Client: The target is a CarD family transcriptional regulator from Kroppenstedtia pulmonis, possibly just one domain of it.

Target sequence: MYQVGDKIVYPLHGAGIIEAIEKREVLGVMNDYCIIKMPIGDVKIMIPMEKMENVGIRRIVNAETMESVLRTFHDHTSGSSVSWNQRYRLNMDKMKSGDIYKGAEVIRDLIQVHKEKGLGAGDKKMLDNAMQILISEFVLVMDVTEEKAADMLNQVAYS

Starting minibinder: MRKSKMTVVGVIEYLSPDSPLREIAIFMDDDGNLRVIVRTNNGITVVRASKKDGKLVIEDKESVGKLPDEVLNIVYIFFELLQ

The predicted pose of the binder on its target:
Amino acid sequence: MYQVGDKIVYPLHGAGIIEAIEKREVLGVMNDYCIIKMPIGDVKIMIPMEKMENVGIRRIVNAETMESVLRTFHDHTSGSSVSWNQRYRLNMDKMKSGDIYKGAEVIRDLIQVHKEKGLGAGDKKMLDNAMQILISEFVLVMDVTEEKAADMLNQVAYS
Amino acid sequence: MRKSKMTVVGVIEYLSPDSPLREIAIFMDDDGNLRVIVRTNNGITVVRASKKDGKLVIEDKESVGKLPDEVLNIVYIFFELLQ
Repeated sequence: MYQVGDKIVYPLHGAGIIEAIEKREVLGVMNDYCIIKMPIGDVKIMIPMEKMENVGIRRIVNAETMESVLRTFHDHTSGSSVSWNQRYRLNMDKMKSGDIYKGAEVIRDLIQVHKEKGLGAGDKKMLDNAMQILISEFVLVMDVTEEKAADMLNQVAYS
Repeated sequence: MRKSKMTVVGVIEYLSPDSPLREIAIFMDDDGNLRVIVRTNNGITVVRASKKDGKLVIEDKESVGKLPDEVLNIVYIFFELLQ
């Protein structure tokens, strides 16, 4: 059961803090909403409580796990014969899973493609999104500013 | 005749006065069709999208050209997560 103050990750959206659980009326219908403050973007996301378990929300990892994730950026990438369309769908599935290690794989692999031949528009957008999601979780795990998190993660990922 | 009800799947509130966006409310029916209400400083836009062959199709192409990329991204994110 999630409660106020919990630090969570909403797949594809990023990490945030549950700020409140409140009844709200939307278009004449009252529901209980989980209100999540997203540190990046200066937004609140409100999800009906009954939908919370269907969207794949998880709690943030601990610092030890985050450090482990950062070490995976230097793992080698295997050459794959799959088409660009198949690779894009596979990466999207990794992103949707909410699994931090799979998100890191997407980042690592797309950075390698960028270094070898550059990225198309869709891959650039996915890389940016995957990085922003990881940055948002790093901010909450390590209790640092977004700017510092971005600097550290970009240094690790591109090194 | 199809009689699917639209229910709320998420609401995004923008807090920065610098953002032109104020609120995005996302509704989905049992068939995976979306209705998205976008409130900005200048008014309200309604975006309708249907699921066709497993893909999301935004029904008003003139509106697509006028929507901020962030709104389109949010619509696709909710579609992807809720399939």

What does the site look like?

Consultant: The binder's first strand pairs with the target strand around Lys44 and Met46. Its second helix lies against the target's Pro11, Leu12 and His13, and reaches a target helix bearing Arg89, Met92 and Lys96. Every structure and outcome here is computed, and none is measured.

Client: What does V9I do in the opening round?

Consultant: It is predicted to improve binding and is carried forward. The binder's Val9, in the first strand, rests against the target's Lys51. Ile9 lightly brushes the target's Tyr10, Ile47, Pro48 and Lys51, while the binder's Met6 settles against the target's Leu27. The extra carbon may fill this largely nonpolar patch better.

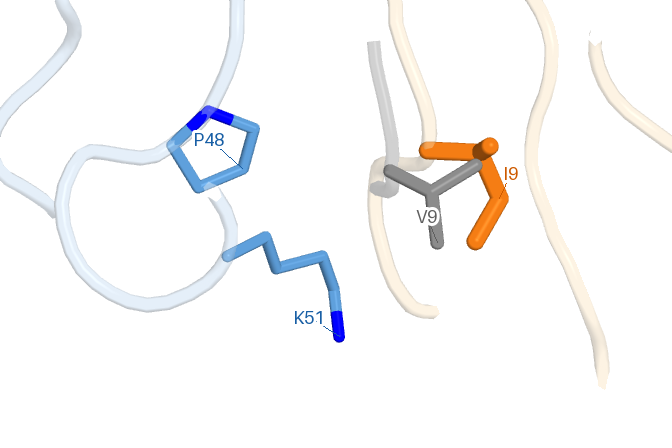
V9I near the target's Pro48 and Lys51, with the old side chain gray, the new one orange and target residues blue. In every panel, a dashed line is a polar contact in that particular model; some don't hold up in repeat predictions, and the text doesn't count them.

Client: How about N42K?

Consultant: It scores level with the best design so far and is not kept. This binder loop position makes no lasting contact with the target as either asparagine or lysine, so the added charge has no evident partner.

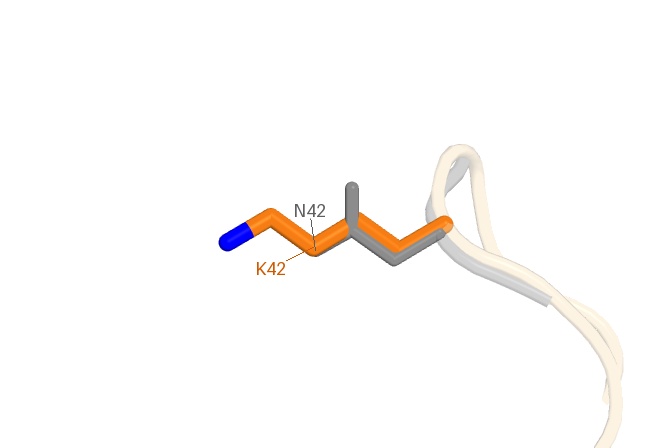
N42K, with no target residue close enough to be drawn.

Client: And I9S, back in the first strand?

Consultant: That design is predicted to bind more weakly, so Ile9 stays. Serine grazes the same target residues, and the binder's Thr7 and Val8 backbone gain hydrogen bonds to the target's Lys51, but the binder's Met6 loses its packing on the target's Leu27. Taken with V9I, this suggests that nonpolar bulk suits position 9.

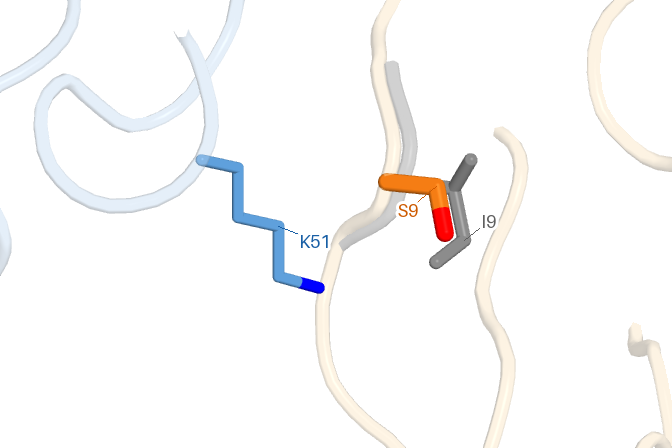
I9S beside the target's Lys51.

Client: The next round combines I12A/Y76H. What happens?

Consultant: The pair scores far below the best design so far, with no reliable binding position predicted. The binder's Ile12, in the first strand, had leaned on the target's Val43, and its helical Tyr76 had skimmed the target's Tyr88, Arg89 and Met92. Both edits remove nonpolar surface, and either or both could be responsible.

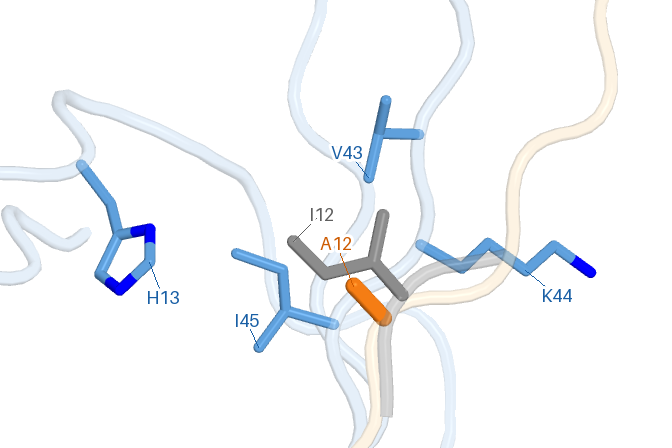
I12A beside the target's His13, Val43, Lys44 and Ile45.

Client: What about L81M, in the second helix?

Consultant: It is predicted to impair binding. The binder's Leu81 nestles against the target's Tyr10, Pro11 and Leu12. Methionine keeps the latter two and reaches the target's Val55 and Lys96, but gives up Tyr10. A compact, branched side chain probably fits better than a long, flexible one, so leucine remains.

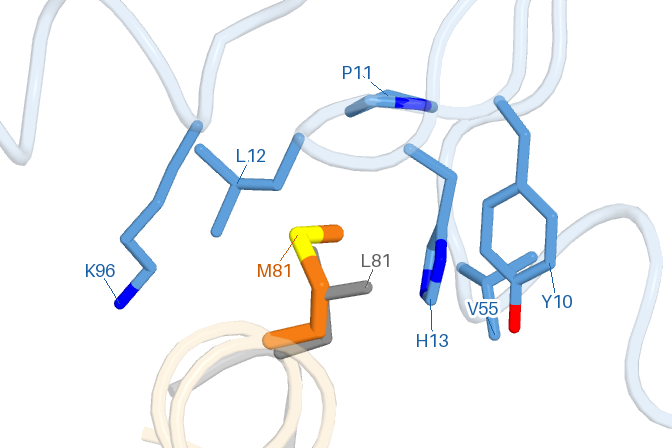
L81M among the target's Tyr10, Pro11, Leu12, His13, Val55 and Lys96.

Client: How does L15R fare?

Consultant: It scores far below the best design so far. The binder's Leu15, in the loop after the first strand, packs against the target's Lys37, Asp42, Val43 and Lys44. Arginine keeps the backbone hydrogen bond and packing with Asp42, loses the rest, and brings positive charge close to Lys44. The binder's Ile12 also leaves the target's Val43. Repulsion and lost packing probably both contribute.

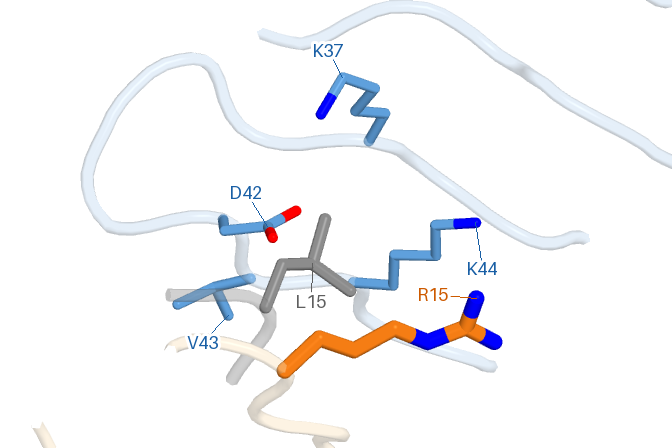
L15R with the target's Lys37, Asp42, Val43 and Lys44.

Client: What comes of V11S/F78Y?

Consultant: This design is predicted to bind more tightly and becomes the best design so far. In the binder's first strand, Ser11 keeps the backbone hydrogen bond to the target's Met46 but loses valine's packing there. In its helix, Tyr78 lies against the target's His13 as phenylalanine did, and adds a hydrogen bond to it. The binder's Ile9, Ile12 and Tyr76 also gain packing on the target's Lys51, Ile45 and Met92, respectively. The new hydroxyl on the ring is a plausible cause, but this round cannot separate the edits.

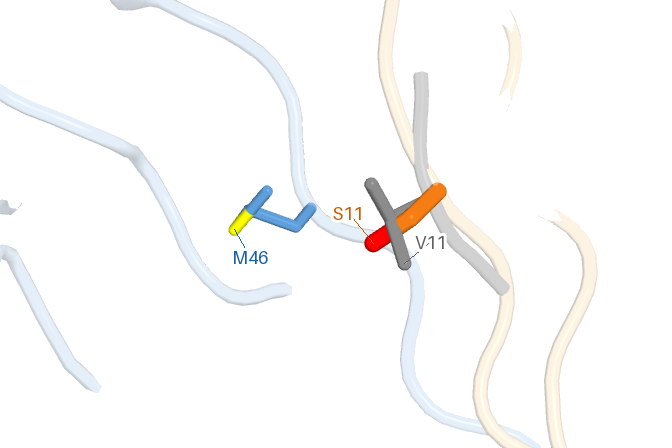
V11S beside the target's Met46.

Client: Does V8I change anything?

Consultant: Predicted binding is essentially unchanged, and valine stays. The binder's Val8, in the first strand, sits against the target's Val26, Tyr33 and Pro48. Isoleucine keeps the first two and loses Pro48, so this nonpolar patch seems to accept the larger residue without rewarding it.

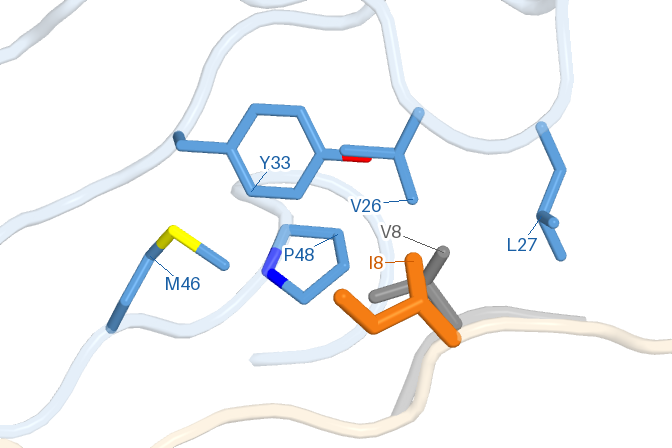
V8I among the target's Val26, Leu27, Tyr33, Met46 and Pro48.

Client: What is the result for I44T/I77N?

Consultant: Together they are predicted to impair binding severely. Binder position 44, in the fourth strand, has no persistent target contact before or after. The binder's helical Ile77 packs against the target's Leu12 and His13, whereas asparagine holds on to neither. The binder shifts, losing packing on the target's Val26, Lys51 and Met92. The contacts point toward position 77, though I44T could affect the binder's own fold.

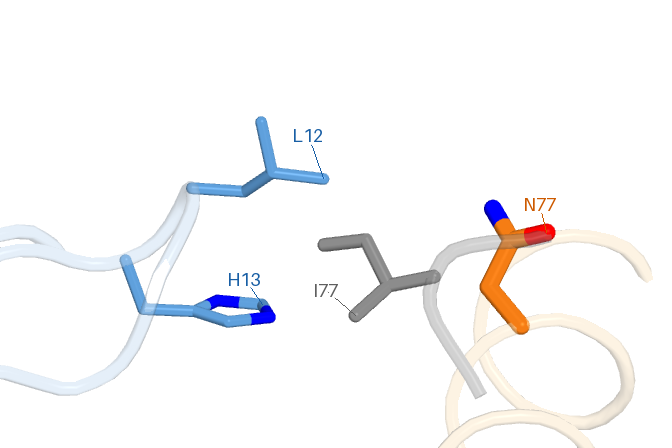
I77N, from I44T/I77N, near the target's Leu12 and His13.

Client: And I77N alone?

Consultant: It also scores far below the best design so far, and the binder finds no dependable placement. This edit is therefore enough for a large predicted loss without I44T. A polar amide is probably a poor substitute for isoleucine against the target's Leu12 and His13.

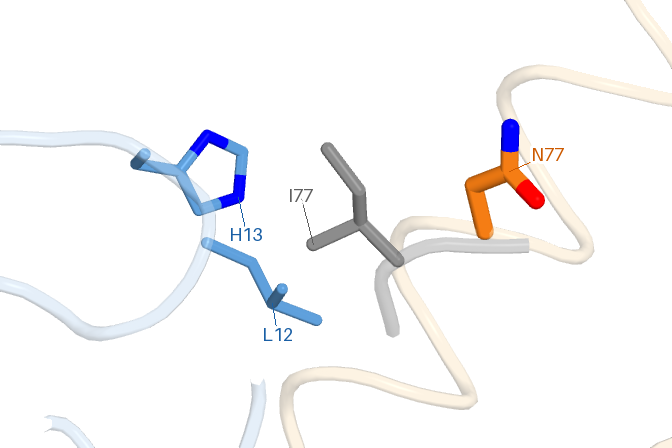
I77N alone, near the target's Leu12 and His13.

Client: Where does M6I land?

Consultant: Far below the best design so far, with no trustworthy arrangement for the complex. The binder's Met6, early in the first strand, only grazes the target's Leu27, so the contacts don't explain a loss this large. Branching close to the backbone might disturb the binder's own packing, but that is a guess.

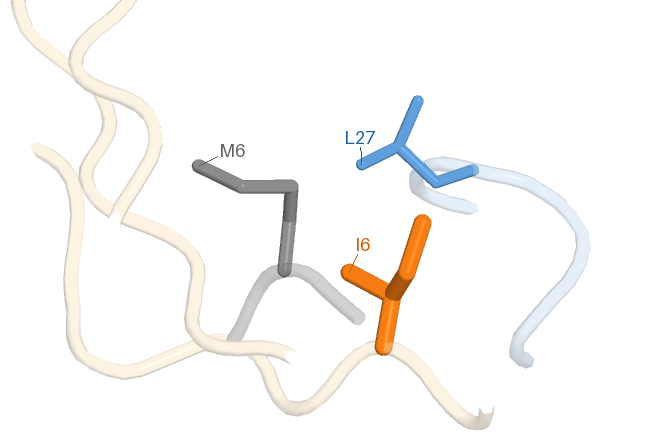
M6I near the target's Leu27.

Client: What does D69E do?

Consultant: It makes no appreciable difference to predicted binding and is set aside. The binder's Asp69, in the second helix, has no stable partner on the target. The longer glutamate forms a salt bridge with the target's Lys125, which also gains a hydrogen bond from the binder's Asn73. Such peripheral pairs may gain little because water competes for them.

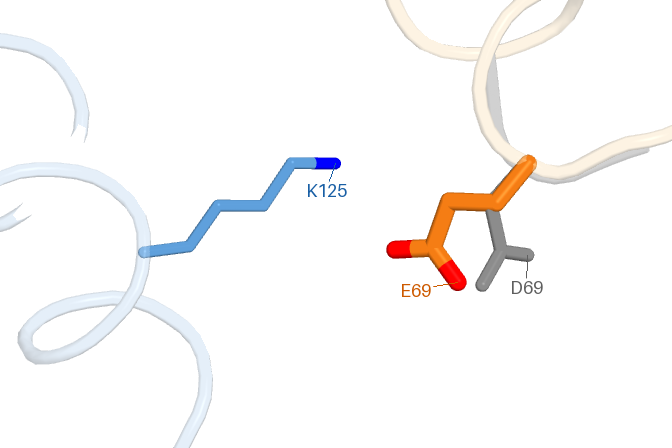
D69E with the target's Lys125.

Client: How does I12V compare?

Consultant: It scores about even with the best design so far, which keeps Ile12. That binder residue touches the target's Val43 and Ile45, while valine reaches only Val43. The binder's Ile9 also loses its packing on the target's Lys51. A slightly smaller branched side chain appears sufficient, though this doesn't settle whether alanine caused the earlier loss.

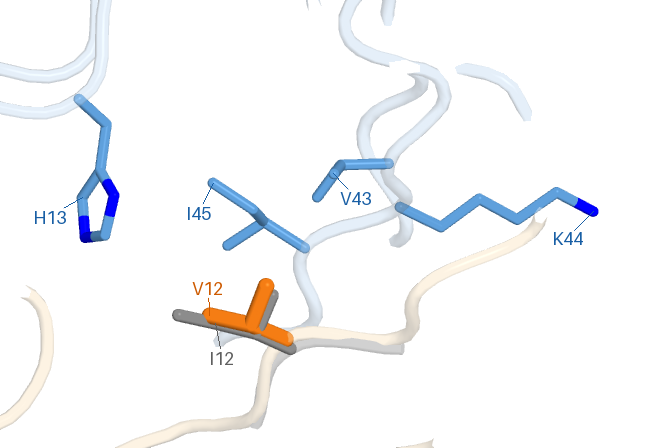
I12V beside the target's His13, Val43, Lys44 and Ile45.

Client: And T7E?

Consultant: The design is predicted to bind about as tightly as before, so the edit is dropped. The binder's Thr7, in the first strand, hardly meets the target's Lys51, whereas glutamate lies along it and forms a salt bridge. The attraction may be offset by the cost of drawing both charges out of water.

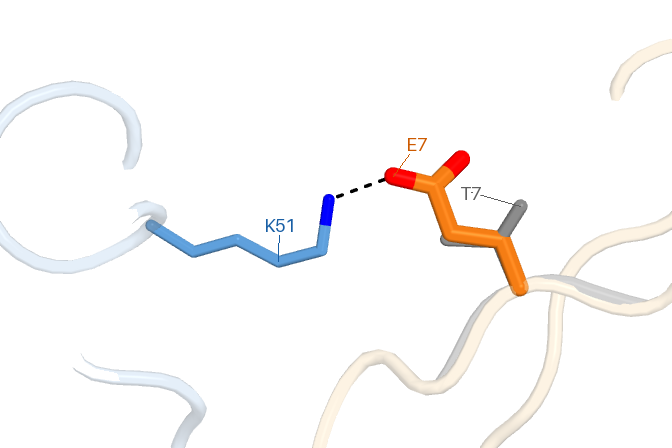
T7E with the target's Lys51.

Client: What happens with L81S?

Consultant: It is predicted to impair binding sharply, leaving the binder's position uncertain. The binder's Leu81 covers the target's Pro11 and Leu12, and serine is probably too small and polar to do so. That fits the milder loss with methionine, which still offers a nonpolar surface.

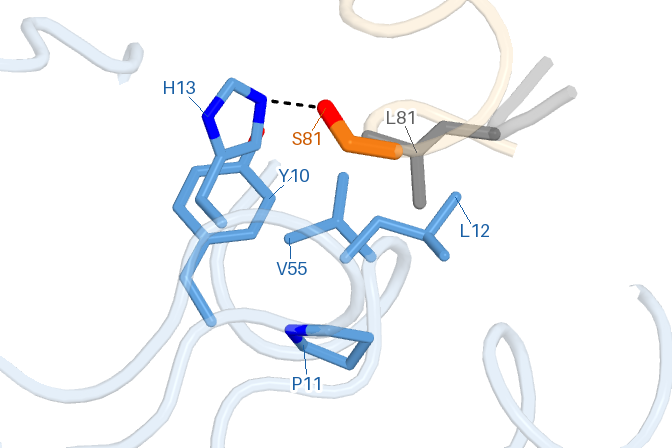
L81S near the target's Tyr10, Pro11, Leu12, His13 and Val55.

Client: What about S11V/D69E?

Consultant: The pair ties with the best design so far and is not adopted. The binder's Val11 regains packing on the target's Met46 and keeps the backbone bond, while its Glu69 again pairs with the target's Lys125. The binder's Tyr78 also gains packing and a hydrogen bond with the target's Tyr10. Since D69E alone is neutral, position 11 seems to accept either residue, which suggests that F78Y supplied the earlier gain.

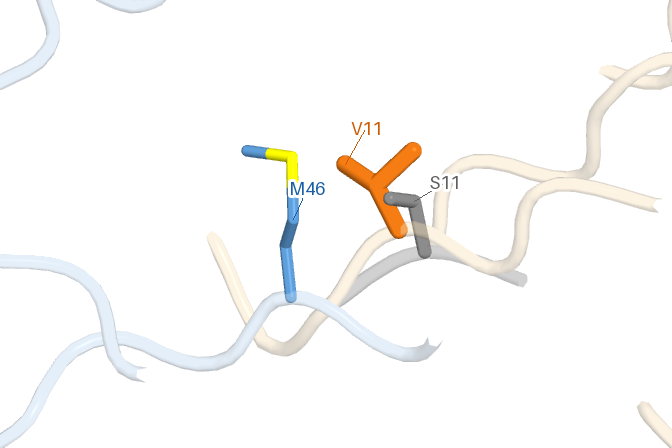
S11V beside the target's Met46.

Client: Does combining T7E/V8I make a difference?

Consultant: Predicted binding holds steady, and neither edit is kept. The binder's Glu7 again forms a salt bridge with the target's Lys51, and its Ile8 touches the target's Val26 and Tyr33 but not Pro48. The edits behave together much as they do apart.

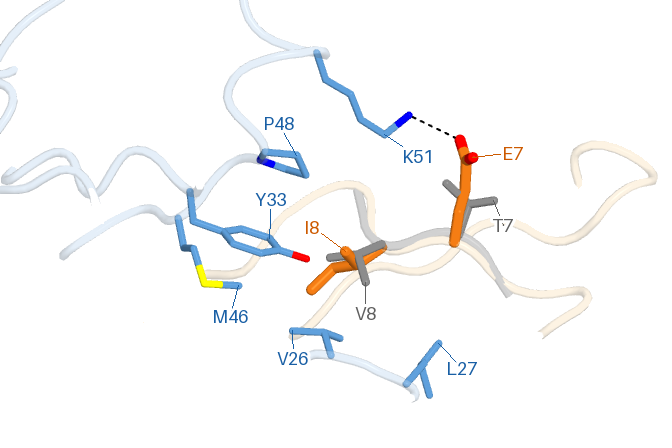
T7E/V8I with the target's Val26, Leu27, Tyr33, Met46, Pro48 and Lys51.

Client: How does E13A turn out?

Consultant: It scores far below the best design so far, and no convincing complex emerges. The binder's Glu13, in the first strand, makes a backbone hydrogen bond with the target's Lys44. Alanine could make that bond too, so the contact doesn't explain the loss. Glutamate's charge may matter, since it pairs with the target's Arg24 in the starting design, or alanine may support the strand less well.

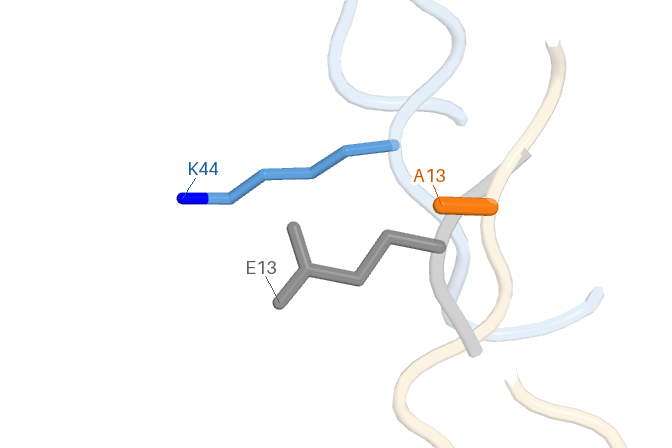
E13A laid onto the earlier design's pose, beside the target's Lys44.

Client: Which design is best overall?

Consultant: The one carrying V9I/V11S/F78Y. It is predicted to bind more tightly than the starting design, and its interface is modelled with confidence.

Final sequence: MRKSKMTVIGSIEYLSPDSPLREIAIFMDDDGNLRVIVRTNNGITVVRASKKDGKLVIEDKESVGKLPDEVLNIVYIYFELLQ

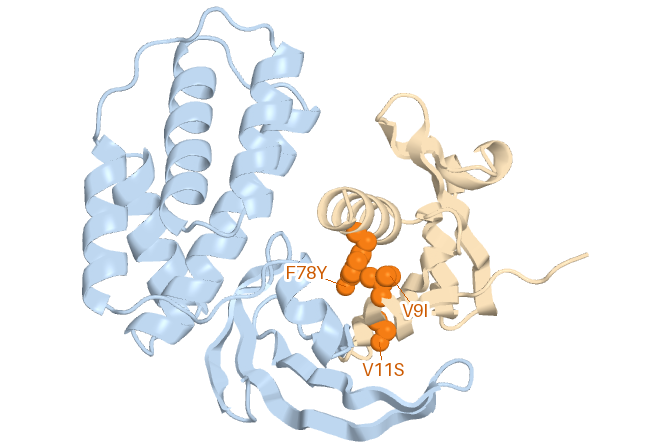
The final complex, with the target pale blue, the binder pale orange and side chains that differ from the start as orange spheres.

Client: So what does this target want from a binder?

Consultant: The predictions favor backbone pairing from binder positions 11, 13 and 15 to the target's Met46, Lys44 and Asp42. Around that pairing they favor branched nonpolar side chains on the binder: valine or isoleucine at 8 and 12, isoleucine at 9 and leucine at 15. The binder's Met6 and Glu13 are worth keeping, though the reasons are unclear.

On the binder's helix, they favor Ile77 and Leu81 covering the target's Pro11 to His13 loop, and probably Tyr78 hydrogen bonding to His13. The binder's Glu80 pairs with the target's Arg89 and Lys96, but its contribution is untested.

Extra salt bridges to the target's Lys51 or Lys125 bring no predicted gain. The predictions argue against small polar residues at binder positions 9, 77 and 81, methionine at 81, the I12A/Y76H combination, and arginine at 15, next to the target's Lys44.